Antibody Fv variants against a halobacterial output domain-containing protein

The starting design was an antibody Fv that sat across several strands and a short helix of a Halobacterial output domain-containing protein from Halobacteria. None of these binders was made or assayed, so the structures and binding effects are all predictions.

Target sequence, possibly one domain of the protein: MPIQTYRLEVRETDASGIDADVYDAEDMIVASTQVAYEDYGLEAPASRDGSPSAVAEFSTDVTTIDLQFERDDAGFVFRVFGDREEVATVRADDVEWEVD

Starting design: VH: QVQLVQSGAEVKKPGASVKVSCKASGYTFTDDYIHWVRQAPGQGLEWMGRINPEYGKTKYAPRLQDRVTMTRDTSTSTVYMELSSLRSEDTAVYYCARQDPRTNDYFAVWGQGTTVTVSS VL: DVVMTQSPLSLPVTLGQPASISCKSSQSSGDPRAKLNLNWFQQRPGQSPRRLIYKLSNRSSGVPDRFSGSGSGTDFTLKISRVEAEDVGVYYCMQGSRSSNTFGQGTRLEIK

Backbone model:
């Protein structure tokens, strides 16, 4: 496969959770996952300036893109796998994202 | 091997409650969400809600949220679905099914179903 | 809430012939993620549902390659290239989401 550029976008949605999406070079979503804060006993501030987000660009020549998240003591980690090998990671840290 | 094993059939009268169990094995119980789906005789599948076993947090279908309660016991790897104020239209087969929320992989594994009959 | 509409609701098919089942989402194409949460299930008589297809087009382990899923926008299709006797049952599409999960009404496949 030729090398292609992708973009992982991780952003808070309505102060209720996190949407994570992987876009290909044509801006088509090729992988997606979602977190609801309430499922983890978490809350975001009711009001604040802007919603937090993070982006990682990566390039790979794989045939399959997978996205998953993990919850640890400090936040959520979003990992992108290309043919089962990790190709990108973004962290949504609880302190940095003002969640608890 | 991954399994969801449900409790046995129940016969109830209108106005009673029923509590159905779903015991998970073959994977880490707290990693996946457990959903409940029911099917009335001759009808299709209806999603009822789900629970995150790690934290006990739930989301219910709006039609049922006043009557359904889902709980879990992590020490026995078991999820429970309780439906109160039963009516004849609650007669159905009740299934549990698991979702991997981390990869958003829905319902690869289903329980065998529990028949609940509500009759006077 | 999203409504998933299947057609046909009854599908008599001759053994060895292809079959096609349509599923249409009432959610117009505002959410580009919708296709990544589209699933197909088979329920044989007297059995629990069994997943055939997930994330639009991926076959579950053990599902024969005569089953395929496709679609775009709000229109999704399950195809069976050659129907076998064991394929008798009801087929459901389902769209998952953060807030709810919606099944189609089901398509009953029968051998004529």

HC and LC mark the binder's heavy and light chains, and unprefixed residues belong to the target. Numbering runs sequentially along each chain rather than by an antibody scheme.

At the helix, HC Y33, HC R50, HC N52, HC Y55 and HC K57 gathered around target D39, while HC K59 paired with target E38. CDR-H3 reached the strands at target T33, Q68 and F69. HC contacts were complemented by LC L36, which lay on target I29, A31 and S32, and by salt bridges from LC R33 to target D21 and LC R98 to target D19. Each round was built on and compared with the baseline, the best design up to that point.

Round 1. HC R102M replaced a CDR-H3 arginine that lay against target F69 and shared a backbone-to-backbone hydrogen bond with it. The variant scored below the baseline and was dropped. The methionine could not be placed reliably, so contacts did not explain the loss, although the site may have disfavored a nonpolar side chain.

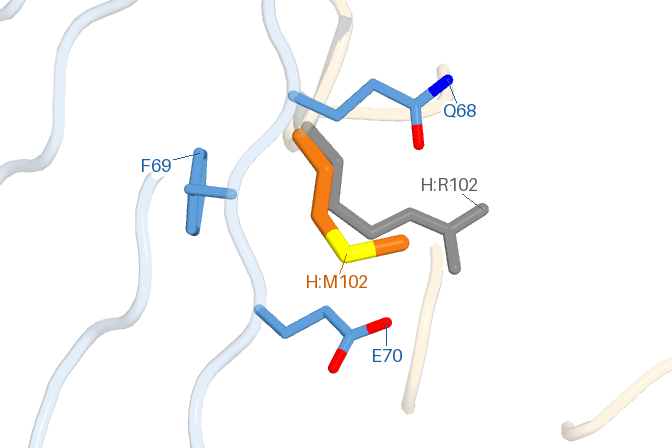
HC R102M near target Q68, F69 and E70, with the old side chain in gray, the new one in orange and target residues in blue. These views use one predicted model apiece and draw its polar contacts as dashes; the text goes by what most predictions agree on, which may be fewer bonds.

Round 2. HC R102F put an aromatic ring in place of the same arginine beside target F69. This was expected to reduce affinity, and arginine stayed. No dependable pose emerged, leaving no evidence that the two phenyl rings could stack.

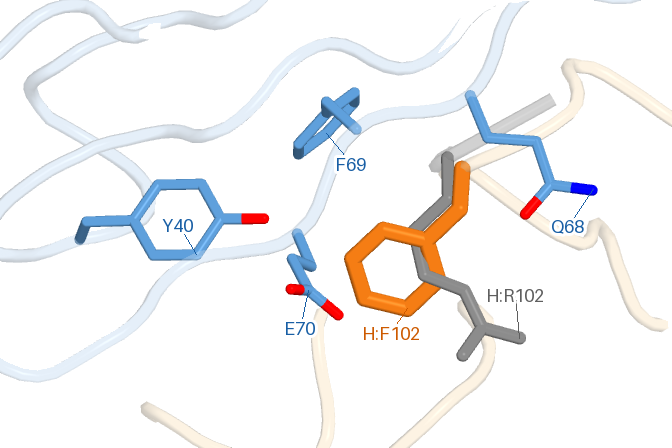
HC R102F with target Y40, Q68, F69 and E70.

Round 3. HC R102V exchanged the arginine on target F69 for a short, branched side chain. The modelled interaction got weaker, and the substitution was discarded. Its geometry was uncertain, but losses with three differently shaped hydrophobic residues suggested a problem with their shared chemistry.

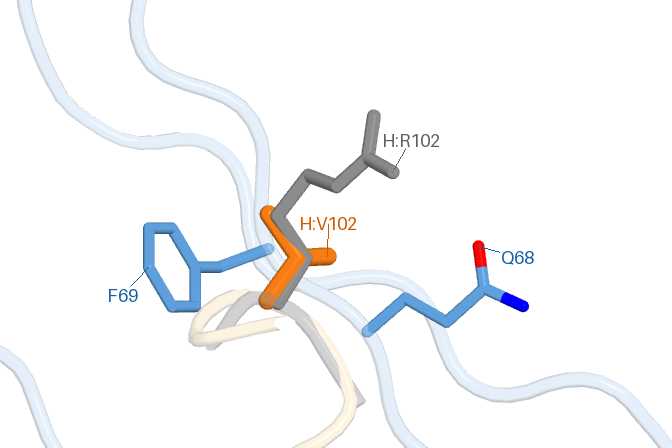
HC R102V beside target Q68 and F69.

Round 4. HC Y55K replaced a CDR-H2 tyrosine that rested on target D39 and Y40. It was predicted to be damaging, so tyrosine remained. The lysine's contacts could not be established; plausibly, extra positive charge near the acidic helix did not make up for the ring's broad packing surface.

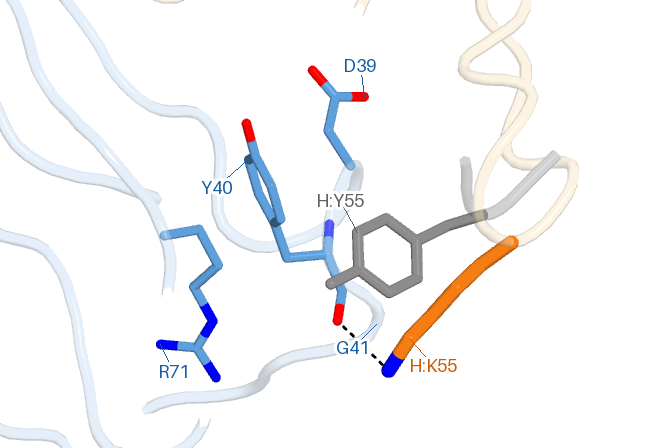
HC Y55K with target D39, Y40, G41 and R71.

Round 5. HC D31N neutralized a CDR-H1 aspartate that had no consistent contact with the target. Predicted affinity was essentially unchanged, and the baseline stood. Asparagine found no lasting partner either, probably because the position lay outside the interface.

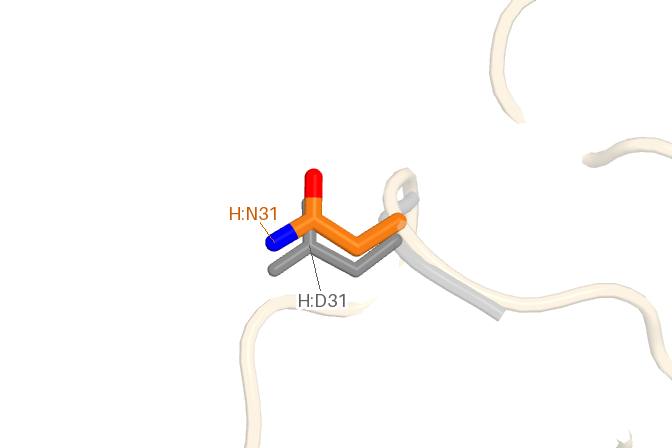
HC D31N, with no target residue close enough to be drawn.

Round 6. HC R102T placed a small polar residue where arginine had packed and bonded with target F69. The substitution was predicted to be tolerated, without a gain, and was not adopted. Threonine kept the packing and backbone bond, and its backbone also bonded to target T33. Since the similarly shaped valine had scored lower, polarity seemed to matter more here than length or charge.

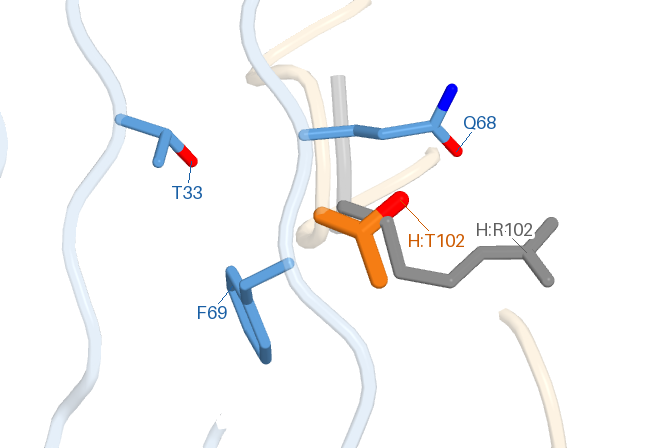
HC R102T among target T33, Q68 and F69.

Round 7. HC Y33H and HC K59V came together. The CDR-H1 tyrosine had pressed against target D39 and hydrogen-bonded to it, and the CDR-H2 lysine had formed a salt bridge with target E38. The pair scored about level with the baseline and was not kept. Histidine only grazed D39, valine made no persistent contact, and HC K57 lost its packing on D39. The contacts did not explain why these losses cost so little.

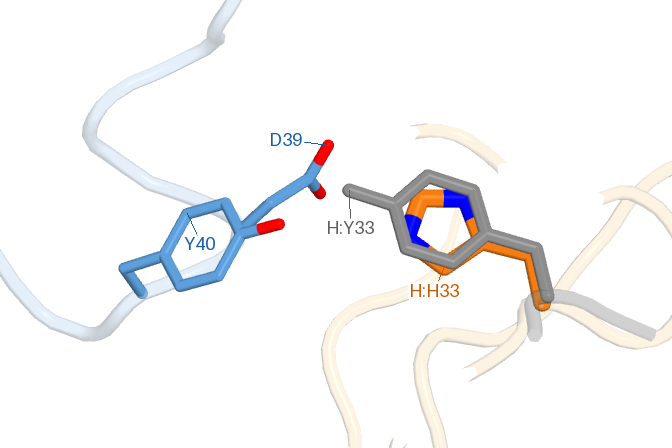
HC Y33H next to target D39 and Y40.

Round 8. LC R33K altered a CDR-L1 arginine that lay against target D21 in a salt bridge, close to the like charge of target R11. The result was a predicted loss, and arginine was retained. No trustworthy pose was available. Because lysine preserved the charge, arginine's reach or its flat, hydrogen-bonding guanidinium group may have been what mattered.

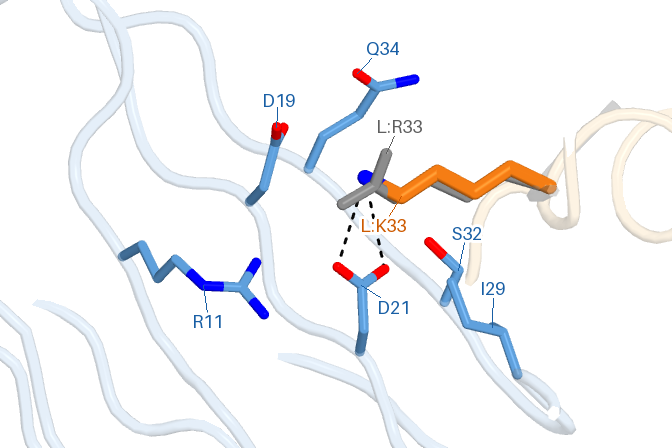
LC R33K with nearby target residues, including R11, D19 and D21.

Round 9. LC R98S shortened the CDR-L3 residue that formed a salt bridge with target D19. The modelled interaction was about as strong as before, leaving the baseline in place. Serine had no regular target contact. The bridge may have contributed little overall, as often happens when water competes for charged groups.

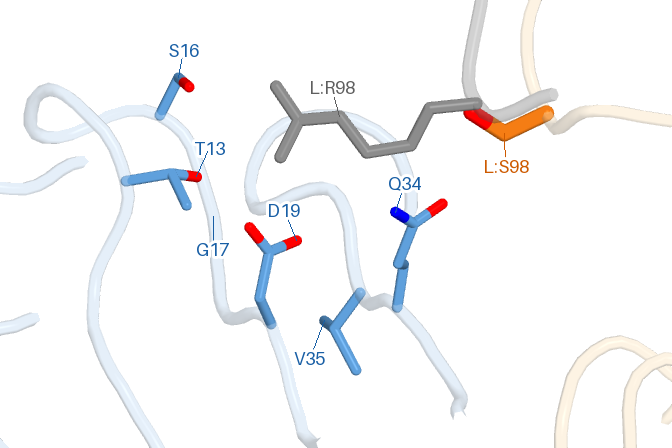
LC R98S with nearby target residues, including G17, D19, Q34 and V35.

Round 10. HC K57A trimmed a CDR-H2 lysine that lay across target E38 and D39. The predicted gain was large, and this variant became the baseline. Alanine still touched D39, while HC Y33 gained a hydrogen bond to target Y40, HC K59 settled against E38, and LC R98 met target G17. Despite its complementary charge, the long lysine had probably kept the Fv from seating closely.

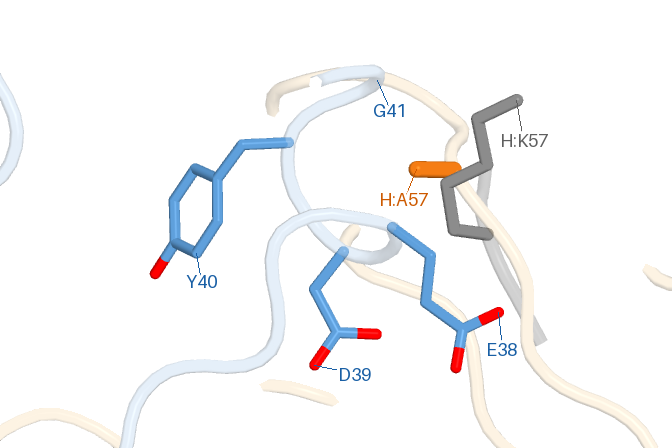
HC K57A beside target E38, D39, Y40 and G41.

Round 11. HC Y33F removed the hydroxyl from a tyrosine that now hydrogen-bonded to target D39 and Y40 and leaned on D39. This was expected to enhance affinity, and it joined HC K57A in the baseline. Phenylalanine packed against both residues without those bonds. The ring was probably the useful part, with the hydroxyl's bonds not repaying the cost of taking it out of water.

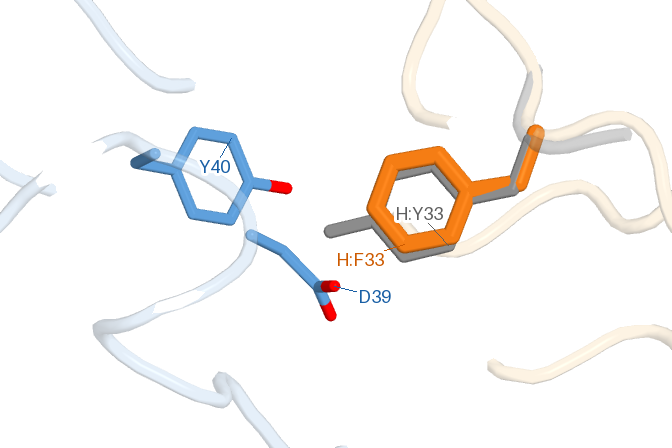
HC Y33F beside target D39 and Y40.

Round 12. LC R98I replaced an arginine that, in this baseline, paired with target D19, bonded to the backbone of V35 and rested on V35 and A36. The change was predicted to be neutral and was not carried forward. Isoleucine lay against target Q34 and A36, while HC N104 lost its packing on target T33. Together with the serine result, this suggested a permissive position.

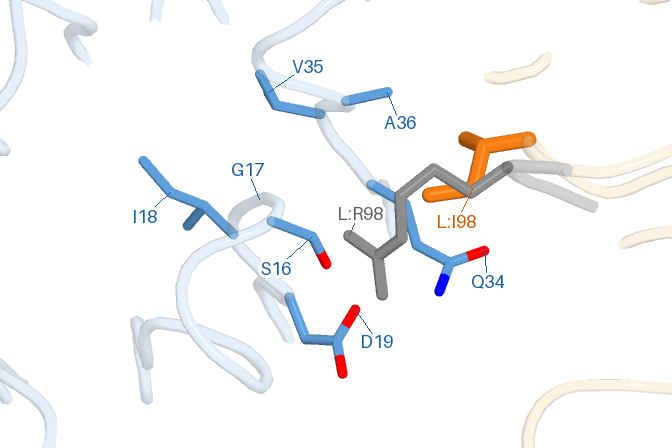
LC R98I with nearby target residues, including D19, Q34, V35 and A36.

Round 13. HC T103H in CDR-H3 was combined with LC N37Y in CDR-L1. The threonine had been only lightly in touch with target S32, T33, L67 and Q68, and the asparagine had just brushed Q34. The pair was predicted to be advantageous, and both entered the baseline. Histidine packed against Q68 and hydrogen-bonded to it. Tyrosine stretched along S32, T33 and Q34, bonding to S32 and to the backbone of the other two. HC N104 gained a bond to the S32 backbone, while packing was lost between LC P32 and target I29 and between LC R98 and target V35. Fuller coverage of the strands probably helped, though this round could not divide the credit.

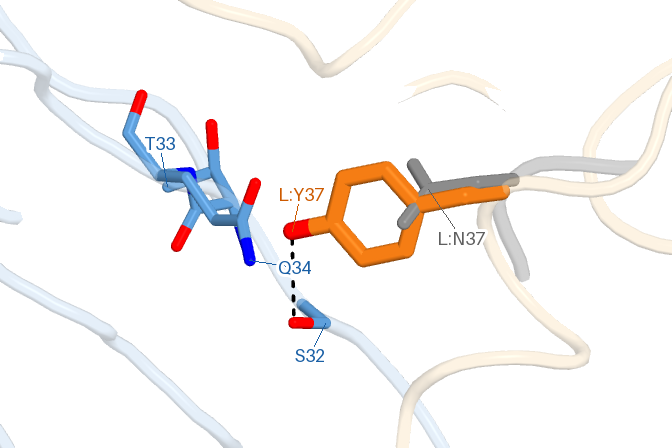
LC N37Y with target S32, T33 and Q34.

Round 14. LC P32K changed a CDR-L1 proline that by then scarcely reached target I29. There was no clear predicted gain or loss, so proline stayed. Lysine packed against I29 and engaged target D27 through a salt bridge and a bond to its backbone. The cost of ordering a flexible side chain may have offset these contacts.

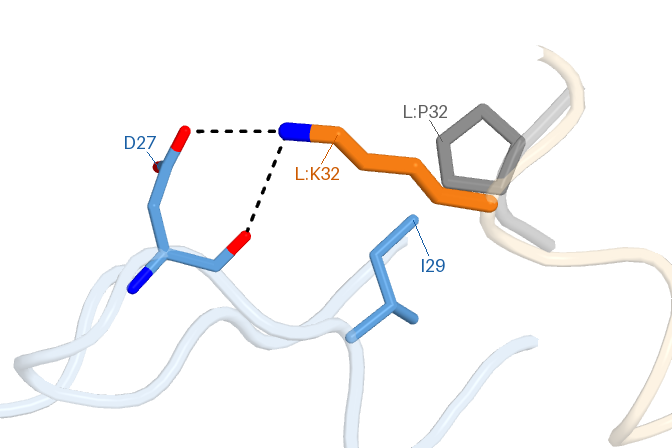
LC P32K near target D27 and I29.

Round 15. HC N52I accompanied LC Y37F. The CDR-H2 asparagine had bonded to the backbone of target D39, and the tyrosine had packed and bonded along target S32 to Q34. The modelled interaction got much weaker, and both were rejected. Isoleucine touched D39 and phenylalanine touched Q34, without hydrogen bonds. HC F33 lost its packing on target Y40, HC A57 its packing on D39, and HC P101 its backbone bond to T33. New packing of LC R33 on target D21 and a salt bridge from LC K55 to target D66 did not compensate. Removing polar anchors probably shifted the Fv, but either substitution, or both, could have been responsible.

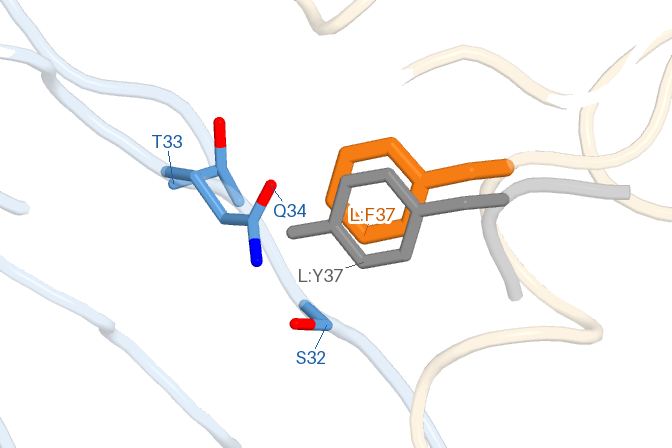
LC Y37F with target S32, T33 and Q34.

Round 16. HC R102G and HC H103T changed neighbors that had packed and bonded with target F69 and Q68, respectively. The variant scored about the same as the baseline, which was retained. Glycine kept the backbone bond to F69 and added one to target T33, threonine rested on Q68, and LC R33 was no longer close to target R11. HC position 102 thus appeared to work mainly through its backbone.

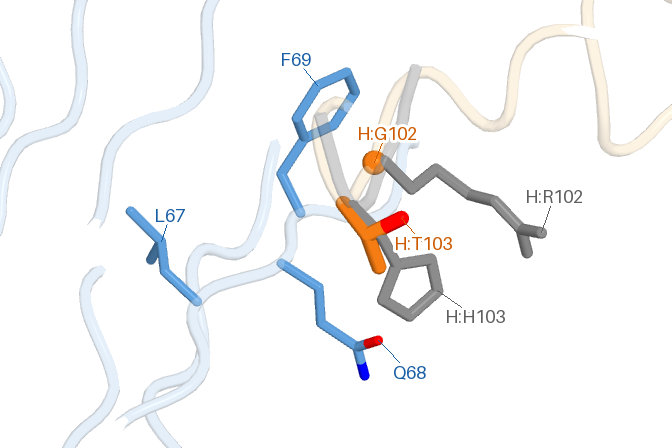
HC R102G and HC H103T near target L67, Q68 and F69.

Round 17. HC H103D put an acid in place of the histidine that lay against target Q68 and bonded to it. Expected affinity hardly moved, and histidine stayed. Aspartate kept only the packing. HC R102 gained a backbone bond to target T33, HC N104 lost its bond to target S32, and LC R33 again lost its proximity to target R11. Histidine seemed dispensable, which pointed indirectly to LC Y37 as the main contributor in round 13.

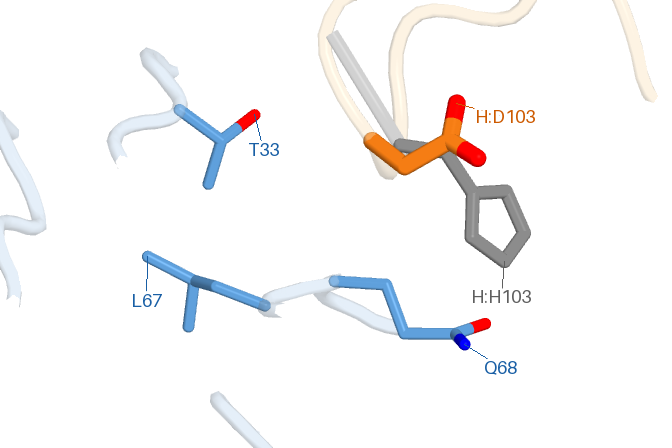
HC H103D near target T33, L67 and Q68.

The highest-ranked design was that of round 13, carrying HC Y33F, HC K57A, HC T103H and LC N37Y. It scored far above the start, and its interface was predicted with confidence.

Final design: VH: QVQLVQSGAEVKKPGASVKVSCKASGYTFTDDFIHWVRQAPGQGLEWMGRINPEYGATKYAPRLQDRVTMTRDTSTSTVYMELSSLRSEDTAVYYCARQDPRHNDYFAVWGQGTTVTVSS VL: DVVMTQSPLSLPVTLGQPASISCKSSQSSGDPRAKLYLNWFQQRPGQSPRRLIYKLSNRSSGVPDRFSGSGSGTDFTLKISRVEAEDVGVYYCMQGSRSSNTFGQGTRLEIK

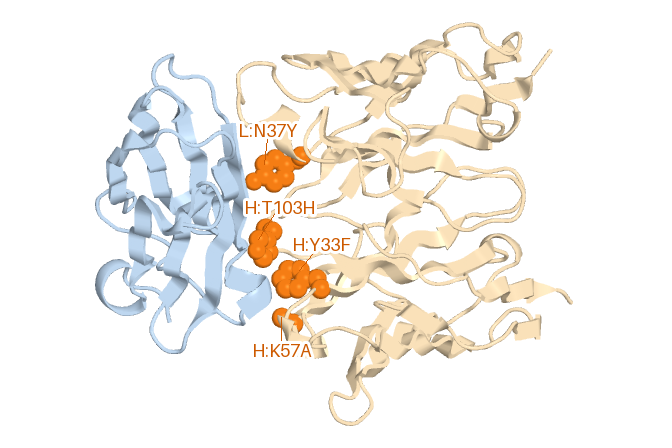
The whole final complex, with the target in pale blue, the binder in pale orange and side chains that differ from the start as orange spheres.

At the target's E38 to Y40 helix, the predictions favored a close fit over added positive charge: a small residue at HC 57, phenylalanine at HC 33 and tyrosine rather than lysine at HC 55. HC R50 and HC K59 supplied salt bridges there, though the former was never varied and the latter was replaced in a pair without predicted cost. Along the S32 to Q34 strand, they favored a ring able to hydrogen-bond, as in LC Y37. Removing its hydroxyl together with the amide of HC N52 brought a large predicted loss.

Near target D19 and D21, the predictions preferred arginine to lysine at LC 33. At target F69, they favored preserving the backbone bond from HC 102, accepting arginine, threonine or, in a paired change, glycine, and avoiding methionine, phenylalanine and valine. HC 31, HC 103, LC 32 and LC 98 tolerated the alternatives tried, and neither adding a salt bridge at LC 32 nor removing one at LC 98 appreciably changed predicted affinity.